# Nanobody design against PqqD

The target was coenzyme PQQ synthesis protein D (PqqD) from Synechococcales.

Target sequence: MSFQRLMTSSTKRFKQHHHAVCTELDGEVALFQSKTCDYLVLNETGSAIWKVLKAQPTLPEICKHLQDEYEVAPDECKLSVEAWLEAALEKNVIVVVDD

Starting nanobody (VHH): QVQLVESGGGLVQAGGSLRLSCAASRRTLSFDSMAWFRQAPGKEREFVAKISIFRGTTTYGDSVKGRFTISRDKGKNTVYLQMDSLKPEDTAVYYCAADDFGLSRNPRDRYDYWGQGTQVTVSS

Backbone model:
Amino acid sequence: MSFQRLMTSSTKRFKQHHHAVCTELDGEVALFQSKTCDYLVLNETGSAIWKVLKAQPTLPEICKHLQDEYEVAPDECKLSVEAWLEAALEKNVIVVVDD
Amino acid sequence: QVQLVESGGGLVQAGGSLRLSCAASRRTLSFDSMAWFRQAPGKEREFVAKISIFRGTTTYGDSVKGRFTISRDKGKNTVYLQMDSLKPEDTAVYYCAADDFGLSRNPRDRYDYWGQGTQVTVSS
């Protein structure tokens, strides 16, 4: 299954990787994967997504949270969250919650 | 590749107005925020204005507060800078900048994308 098909599945859930160490500075988050030494710098919206992952949401649930809290168009939100999830998976700071 | 293109610069007399525009080349890209910066000869680049996509909020540099207004077209990656009550001190190259949604693509720079700039000259 391609990454894009994985990202558009409404049943897949995502969670923070337990080896991802986070540091907050002025409302922004930097993530460090302690096993691979990869890192990501999150801006304001990326930090908001990171916090929502504590609830192990699906892609639609992430988008709903962002649209409820912020001024963002649905199609822009979906595209942006998909790109964020792809990058975070590539850096091993999040994982898919599989059955 | 994303390209930001500024327009609307030019020569104007003190007390006049100009409106700058900045358009992104890609139709589907979402930004976290878009901003204007300026740089006068021999000076460091100065923050002018920022609009946050998610909060819908605007922030201004102290030197332009009350005179400049940043706005955007909802659903488009186009930002505007309305400049009123212009002063000779506003003479500079004005740059459009944008962050991607979610992640910094270039952690060494504050903004991921920059335009080439447009000259604004305010005569006495």

Numbering is sequential along each chain, not an antibody scheme. All structures and changes in binding described here were predicted, not measured.

The site spanned the target's L40–L42 strand, N43, and helices and a loop from E44 to K91. The nanobody's CDR1 hydrogen-bonded to target T45 and S80, CDR2 lay against the L66–V72 region, and CDR3 ran between the strand and the helices. Each design was made from and compared with the parent, the best design up to that point.

## CDR3 and CDR1 around target N43 and S80

Per the model, F101V with P107G probably did not alter affinity, and the parent stayed. The CDR3 phenylalanine had packed against target T45, I49, S80 and V81, whereas valine met A83 and W84. Glycine gave up proline's faint contact with target V41. One nonpolar contact may have substituted for another.

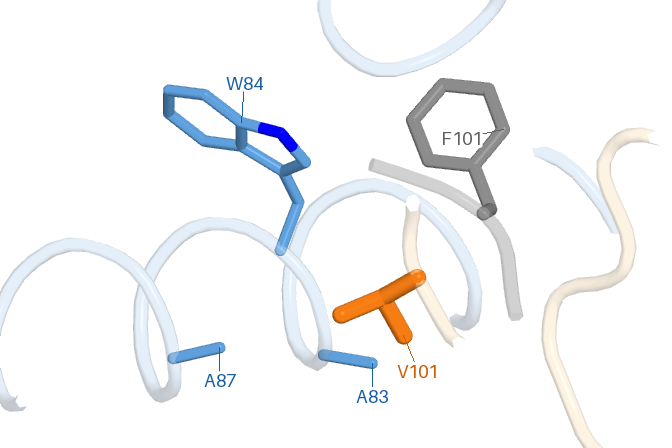
F101V with target A83, W84 and A87, the old binder laid onto the new pose; close-ups show old side chains gray, new ones orange and target residues blue. Here and below, any dashes link polar atoms that lie close in one sampled model; the discussion ignores those that don't recur across predictions.

In this binder, D99I left predicted binding about the same and was not kept. Isoleucine packed against target N43, which the CDR3 aspartate had only grazed, but binder L103 lost contact with target A87. The two effects may have cancelled.

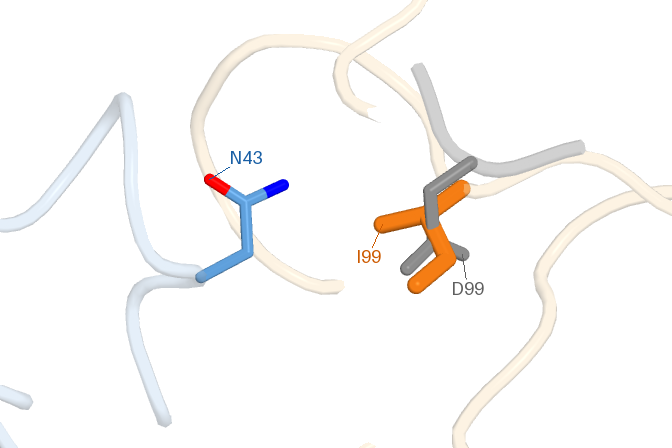
D99I beside target N43.

With S30D, D32I and G102S present, the binder's hold was expected to loosen, and the set was dropped. No reliable pose emerged. The original residues had hydrogen-bonded to target S80, T45 and N43, respectively. Isoleucine's side chain cannot make such a bond, though any of the three mutations could have been responsible.

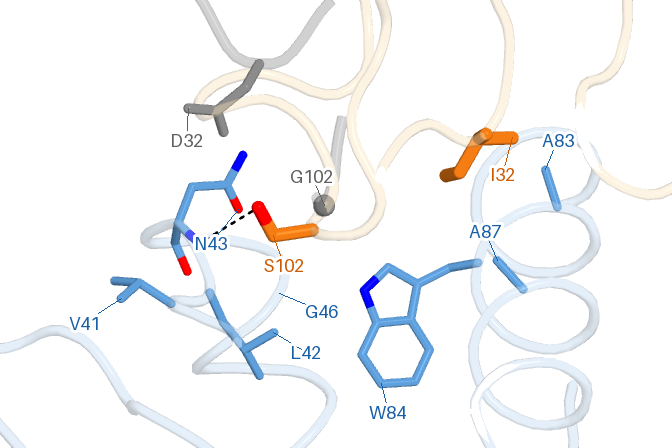
G102S and D32I with target V41, L42, N43, G46 and W84.

The D32V, F101E variant performed worse than the parent in the model and was discarded. Its placement was also uncertain. Valine removed the group that bonded to target T45, and glutamate put a charge where a ring had met I49 and V81. Either could have been costly.

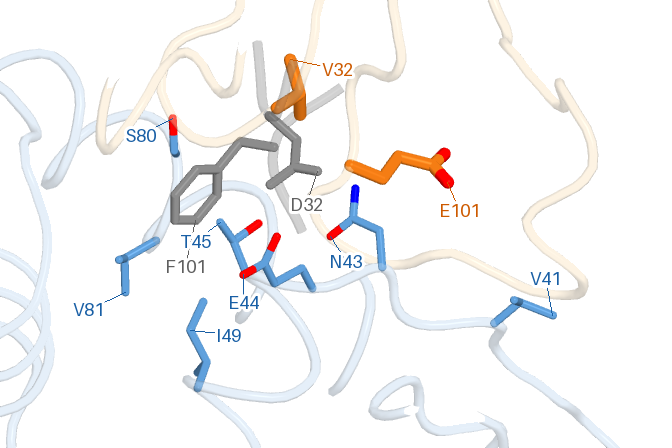
F101E and D32V laid onto the earlier pose, with target N43, T45, I49 and V81.

What F101D did to predicted binding was essentially nothing, so the parent remained. Aspartate is a poor chemical match for the largely nonpolar patch that phenylalanine had covered, but without a dependable pose, contacts could not explain the tie.

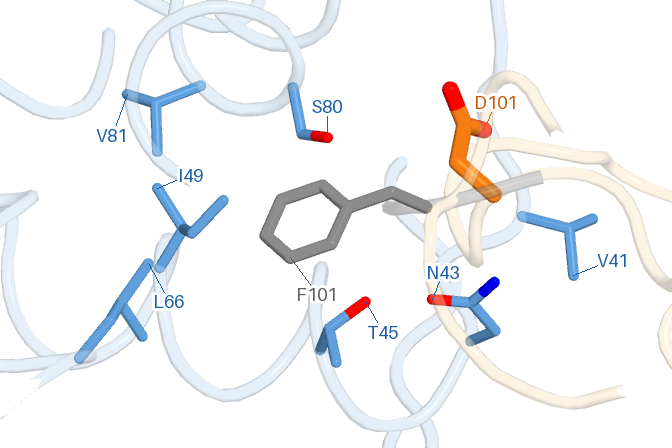
F101D laid onto the earlier pose, with target T45, I49, S80 and V81.

S30Q probably left affinity unchanged, according to the model, and was not adopted. The CDR1 serine had hydrogen-bonded to target S80. Glutamine is also polar, but the structure was too uncertain to show whether it took over that role.

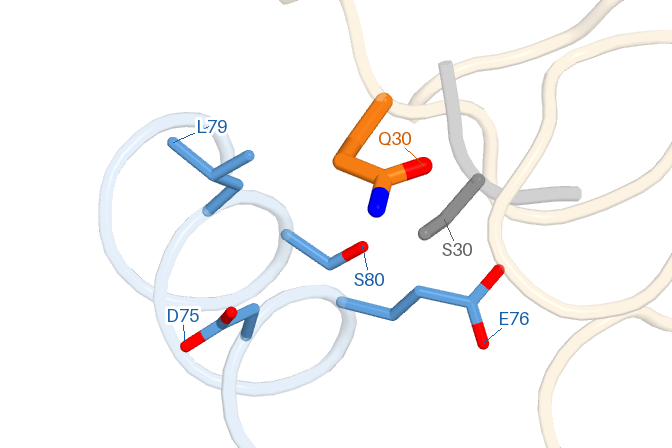
S30Q near target E76, L79 and S80.

## CDR2 and the target's L66–C77 region

F54W greatly boosted predicted binding and became the parent. Tryptophan retained phenylalanine's packing against target T45, L66, Y70 and V72 and its backbone hydrogen bond with E71, and it also reached C77 and S80. The larger ring probably filled this patch more completely, outweighing the loss of binder R55's packing on target E44.

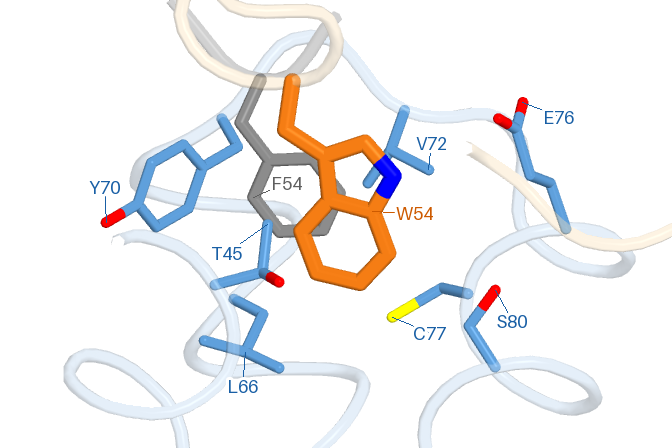
F54W among target T45, L66, Y70, V72, C77 and S80.

With W54L, S104T and R105W together, the modelled hold loosened, and the parent stayed. The pose shifted, and leucine kept only target Y70 from tryptophan's contacts. In CDR3, where the old residues had just brushed the strand, T104 met target N43 and W105 packed against L40, L42, W84, A87, A88 and V93. Those gains apparently could not offset the CDR2 loss.

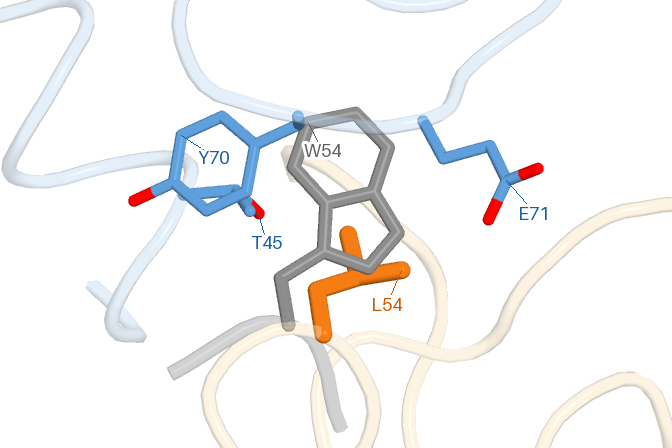
W54L with target T45, Y70 and E71, the old binder laid onto the new pose.

## CDR3 between the target's strand and helices

The D99Y, S104R, R105Y variant was predicted to perform worse than the parent and was set aside. All three positions had touched the target only lightly. Now Y99 packed on target N43, R104 made a backbone hydrogen bond with V41, and Y105 lay against Y39 and L40. These added contacts did not explain the decline.

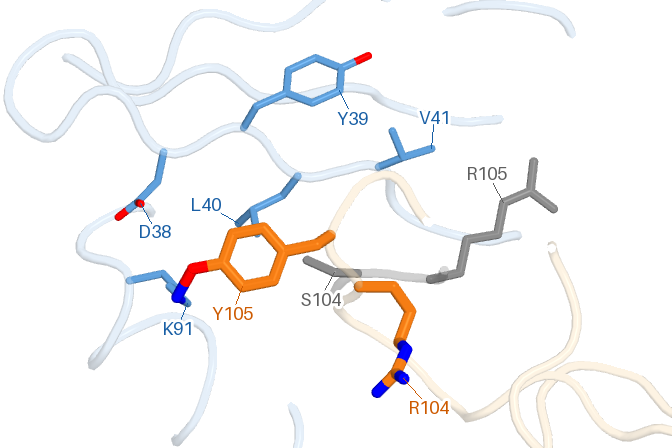
R105Y and S104R along target D38–V41, the old binder laid onto the new pose.

The computed effect of F101I was to reduce binding, and phenylalanine stayed. It had covered target T45, I49 and S80 in this parent, while isoleucine reached only T45. The shorter, branched side chain seemed unable to span the patch.

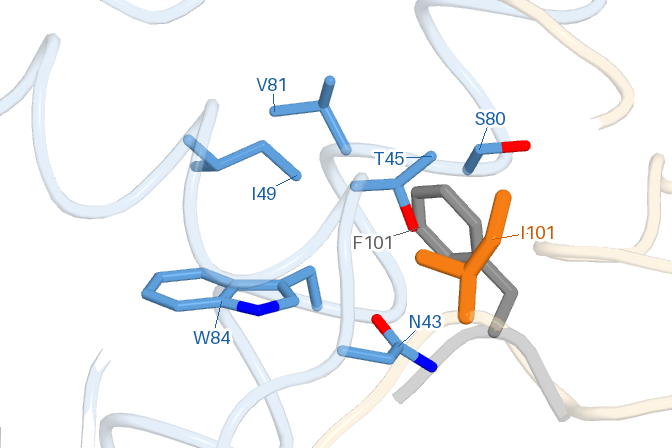
F101I with target T45, I49 and S80.

Per the model, F101Y probably lowered affinity, and it was not kept. Tyrosine held target T45 and S80 and gained a hydrogen bond to W84 involving backbone, but lost I49. Binder S30 and S52 lost their bonds to target E76 and E44, although binder R105 gained a salt bridge with target D38. The added hydroxyl may have displaced the ring from its nonpolar seat.

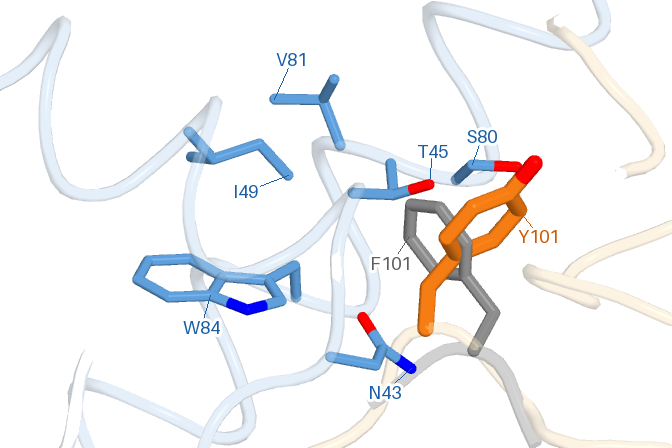
F101Y with target T45, I49, S80 and W84.

F101Y combined with S104T sharply reduced predicted binding and was dropped. Tyrosine now only skimmed target N43 and W84, threonine grazed Y39 instead of L40 and V41, and binder W54 lost its backbone bond with target E71. The fall exceeded that of F101Y alone, suggesting that threonine added a cost in this background.

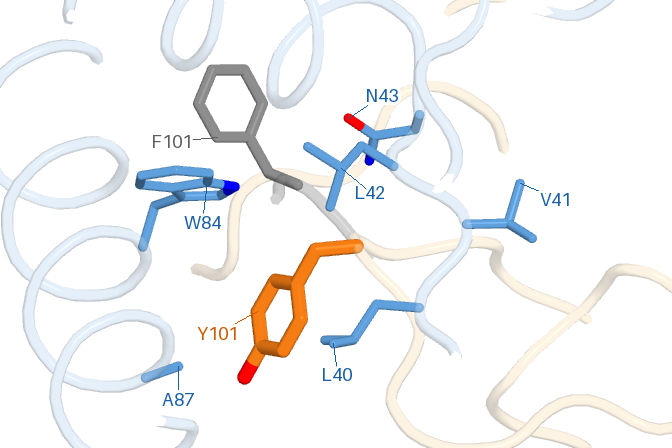
F101Y near target N43 and W84, the old binder laid onto the new pose.

Given D100N and G102S, the hold was expected to loosen, so the parent was retained. Asparagine preserved the backbone hydrogen bond to target N43. Serine lost glycine's light contacts with target G46 and W84, and binder L29 came away from target L79. This turn may have had little room for a side chain, but the mutations were not separated.

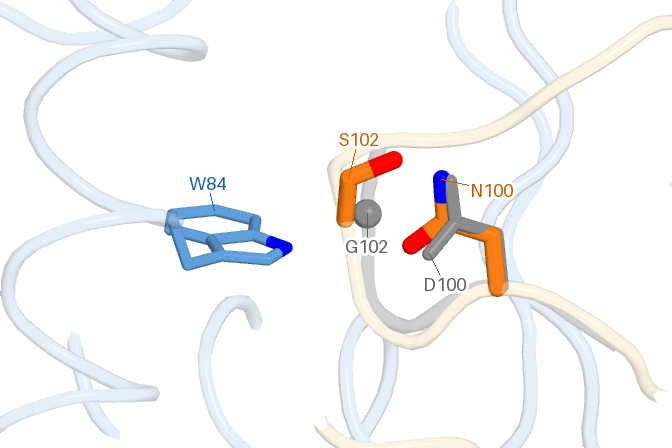
G102S and D100N with target W84.

## CDR2 and its neighbouring loops

The W54F, L103I variant fared worse than the parent in the model and was discarded. Phenylalanine lost target L66, C77 and S80, consistent with the earlier comparison of these rings. In CDR3, isoleucine kept target L40 and W84 but lost leucine's contacts with A87, A88 and K91, which may have added to the cost.

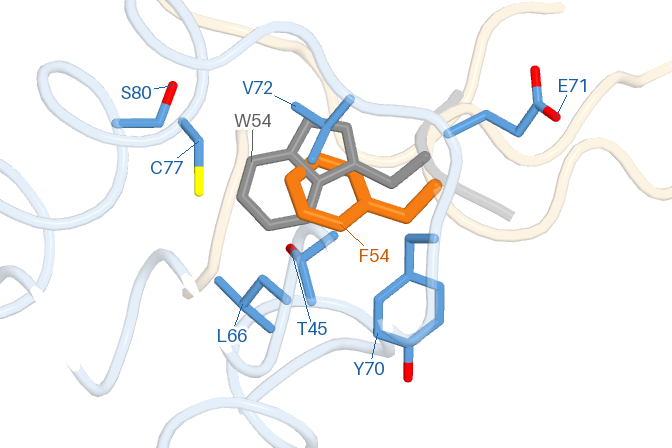
W54F with target L66, Y70, V72, C77 and S80.

What W54L with R55G did to predicted binding was reduce it greatly, and neither was kept. No trustworthy pose was found. The pair removed both the large ring and an arginine that had formed salt bridges with target E44 and E69 and contacted Y70, probably leaving CDR2 little to grip with.

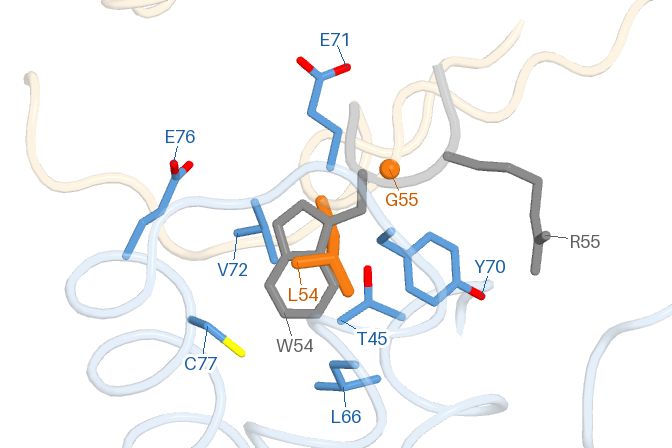
W54L and R55G with target T45, L66, Y70 and V72.

The model indicated that D32N with S52R probably boosted affinity, and this design became the parent. Binder D32 had sat close to target E44, a like charge. Asparagine removed that charge while keeping the packing on N43 and hydrogen bonds to T45. In CDR2, arginine replaced serine's hydrogen bond to E44 with a salt bridge. Both mutations suited an acidic neighbour, so neither could be credited alone.

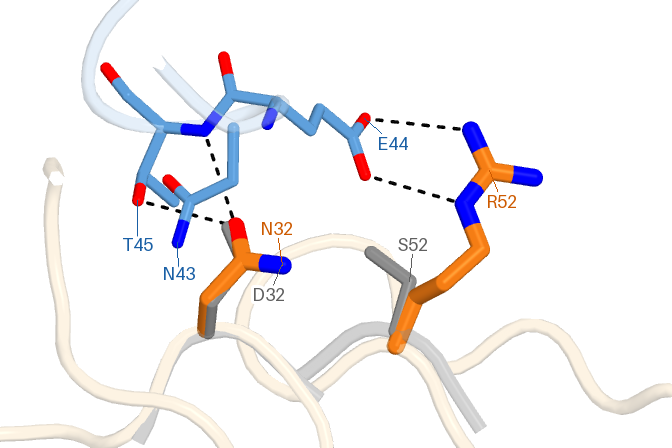
D32N and S52R with target N43, E44 and T45.

## CDR1, CDR3 and the helical face

In this binder, L29P did not appreciably alter computed binding, and leucine stayed. The CDR1 contact moved from target L79 and A83 to S80 and A83, while binder L103 lost a backbone bond to target N43. Either nonpolar residue seemed acceptable here.

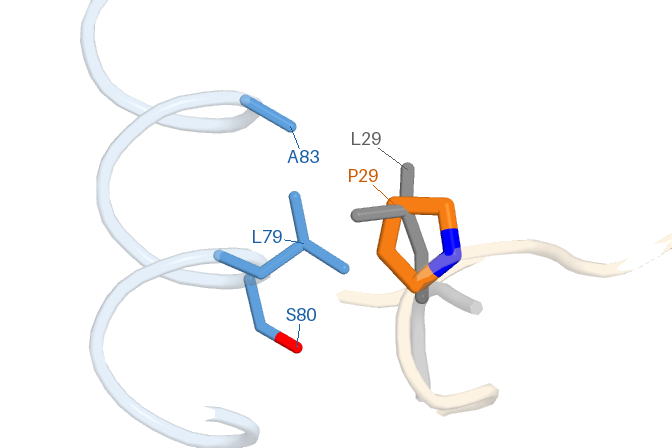
L29P with target L79, S80 and A83.

With N32Q, W54L and F101T present, the predicted hold loosened greatly, and the set was dropped. The pose moved. Glutamine bonded to target E28 and E44 instead of T45, leucine reached only E44 and Y70, and threonine made no lasting contact. Losing both aromatic side chains probably unseated the binder.

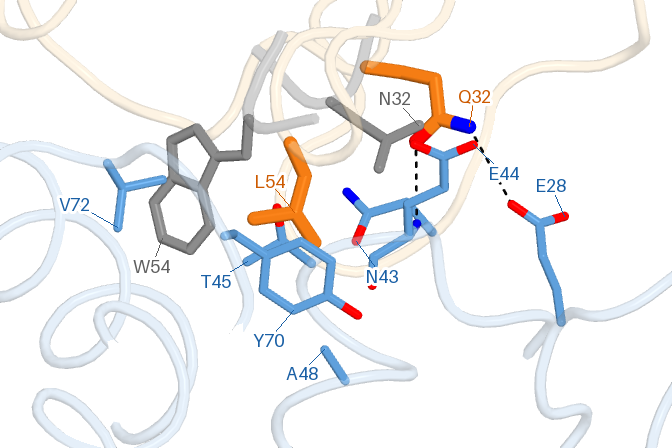
W54L and N32Q with target E28, E44, T45 and Y70.

The R55K, L103F, R105W variant was predicted to perform better than the parent and was kept. Lysine still packed on target Y70 but lost arginine's salt bridges with E44 and E69. Leucine had packed on target L40, whereas F103 covered L42, W84, A87 and A88 and retained the backbone bond to N43. W105 lightly touched target L40 and K91, where arginine had made no stable contact. The broader packing of F103 was a plausible cause, but was not tested alone.

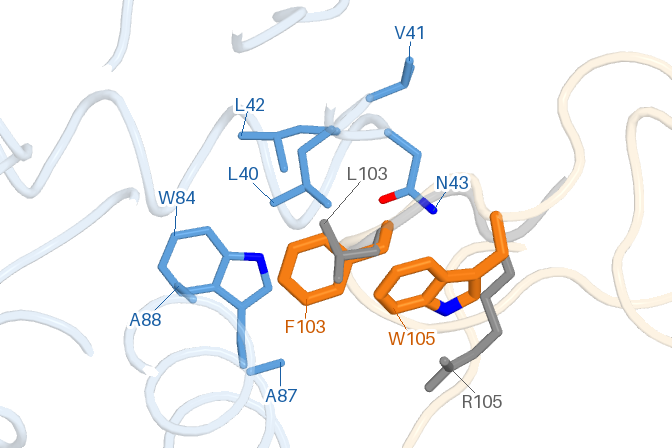
L103F and R105W with target L40, L42, W84, A87 and A88.

## What the target favors

The last design was the best overall, with a confidently modelled interface and far better predicted binding than the start. It carried D32N, S52R, F54W, R55K, L103F and R105W.

Final sequence: QVQLVESGGGLVQAGGSLRLSCAASRRTLSFNSMAWFRQAPGKEREFVAKIRIWKGTTTYGDSVKGRFTISRDKGKNTVYLQMDSLKPEDTAVYYCAADDFGFSWNPRDRYDYWGQGTQVTVSS

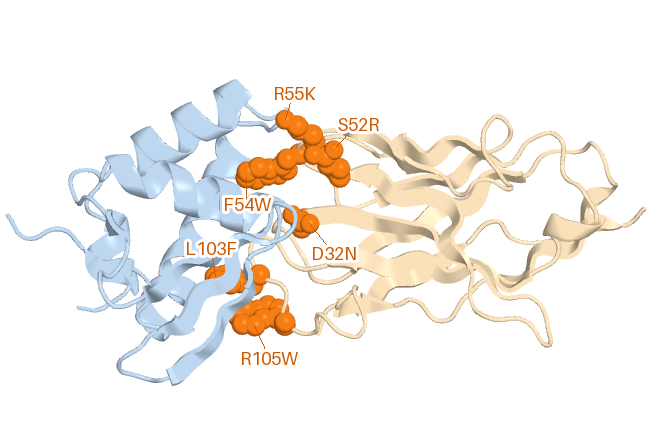
The final complex, with the target pale blue, the binder pale orange and side chains that differ from the start as orange spheres.

The predictions favored three aromatic binder residues. The clearest was W54, against target T45, L66, Y70, V72, C77 and S80. F101 covered target T45, I49, S80 and W84, and F103, supported only as part of a set, covered L42, W84, A87 and A88.

Around them, the model favored a neutral hydrogen-bonding residue at binder position 32 together with a positive one at 52, facing target T45 and E44. Binder D100, G102, F103 and S104 supplied backbone hydrogen bonds to target N43 and V41. Position 29 accepted leucine or proline, and the salt bridges from position 55 appeared dispensable in the final combination.

The predictions argued against shrinking W54 and, once it was present, against isoleucine or tyrosine at 101, although valine and aspartate there had tied in the starting background. Serine at 102 and threonine at 104 appeared only in poorer combinations. Extra contacts along the target's strand did not by themselves ensure better predicted binding.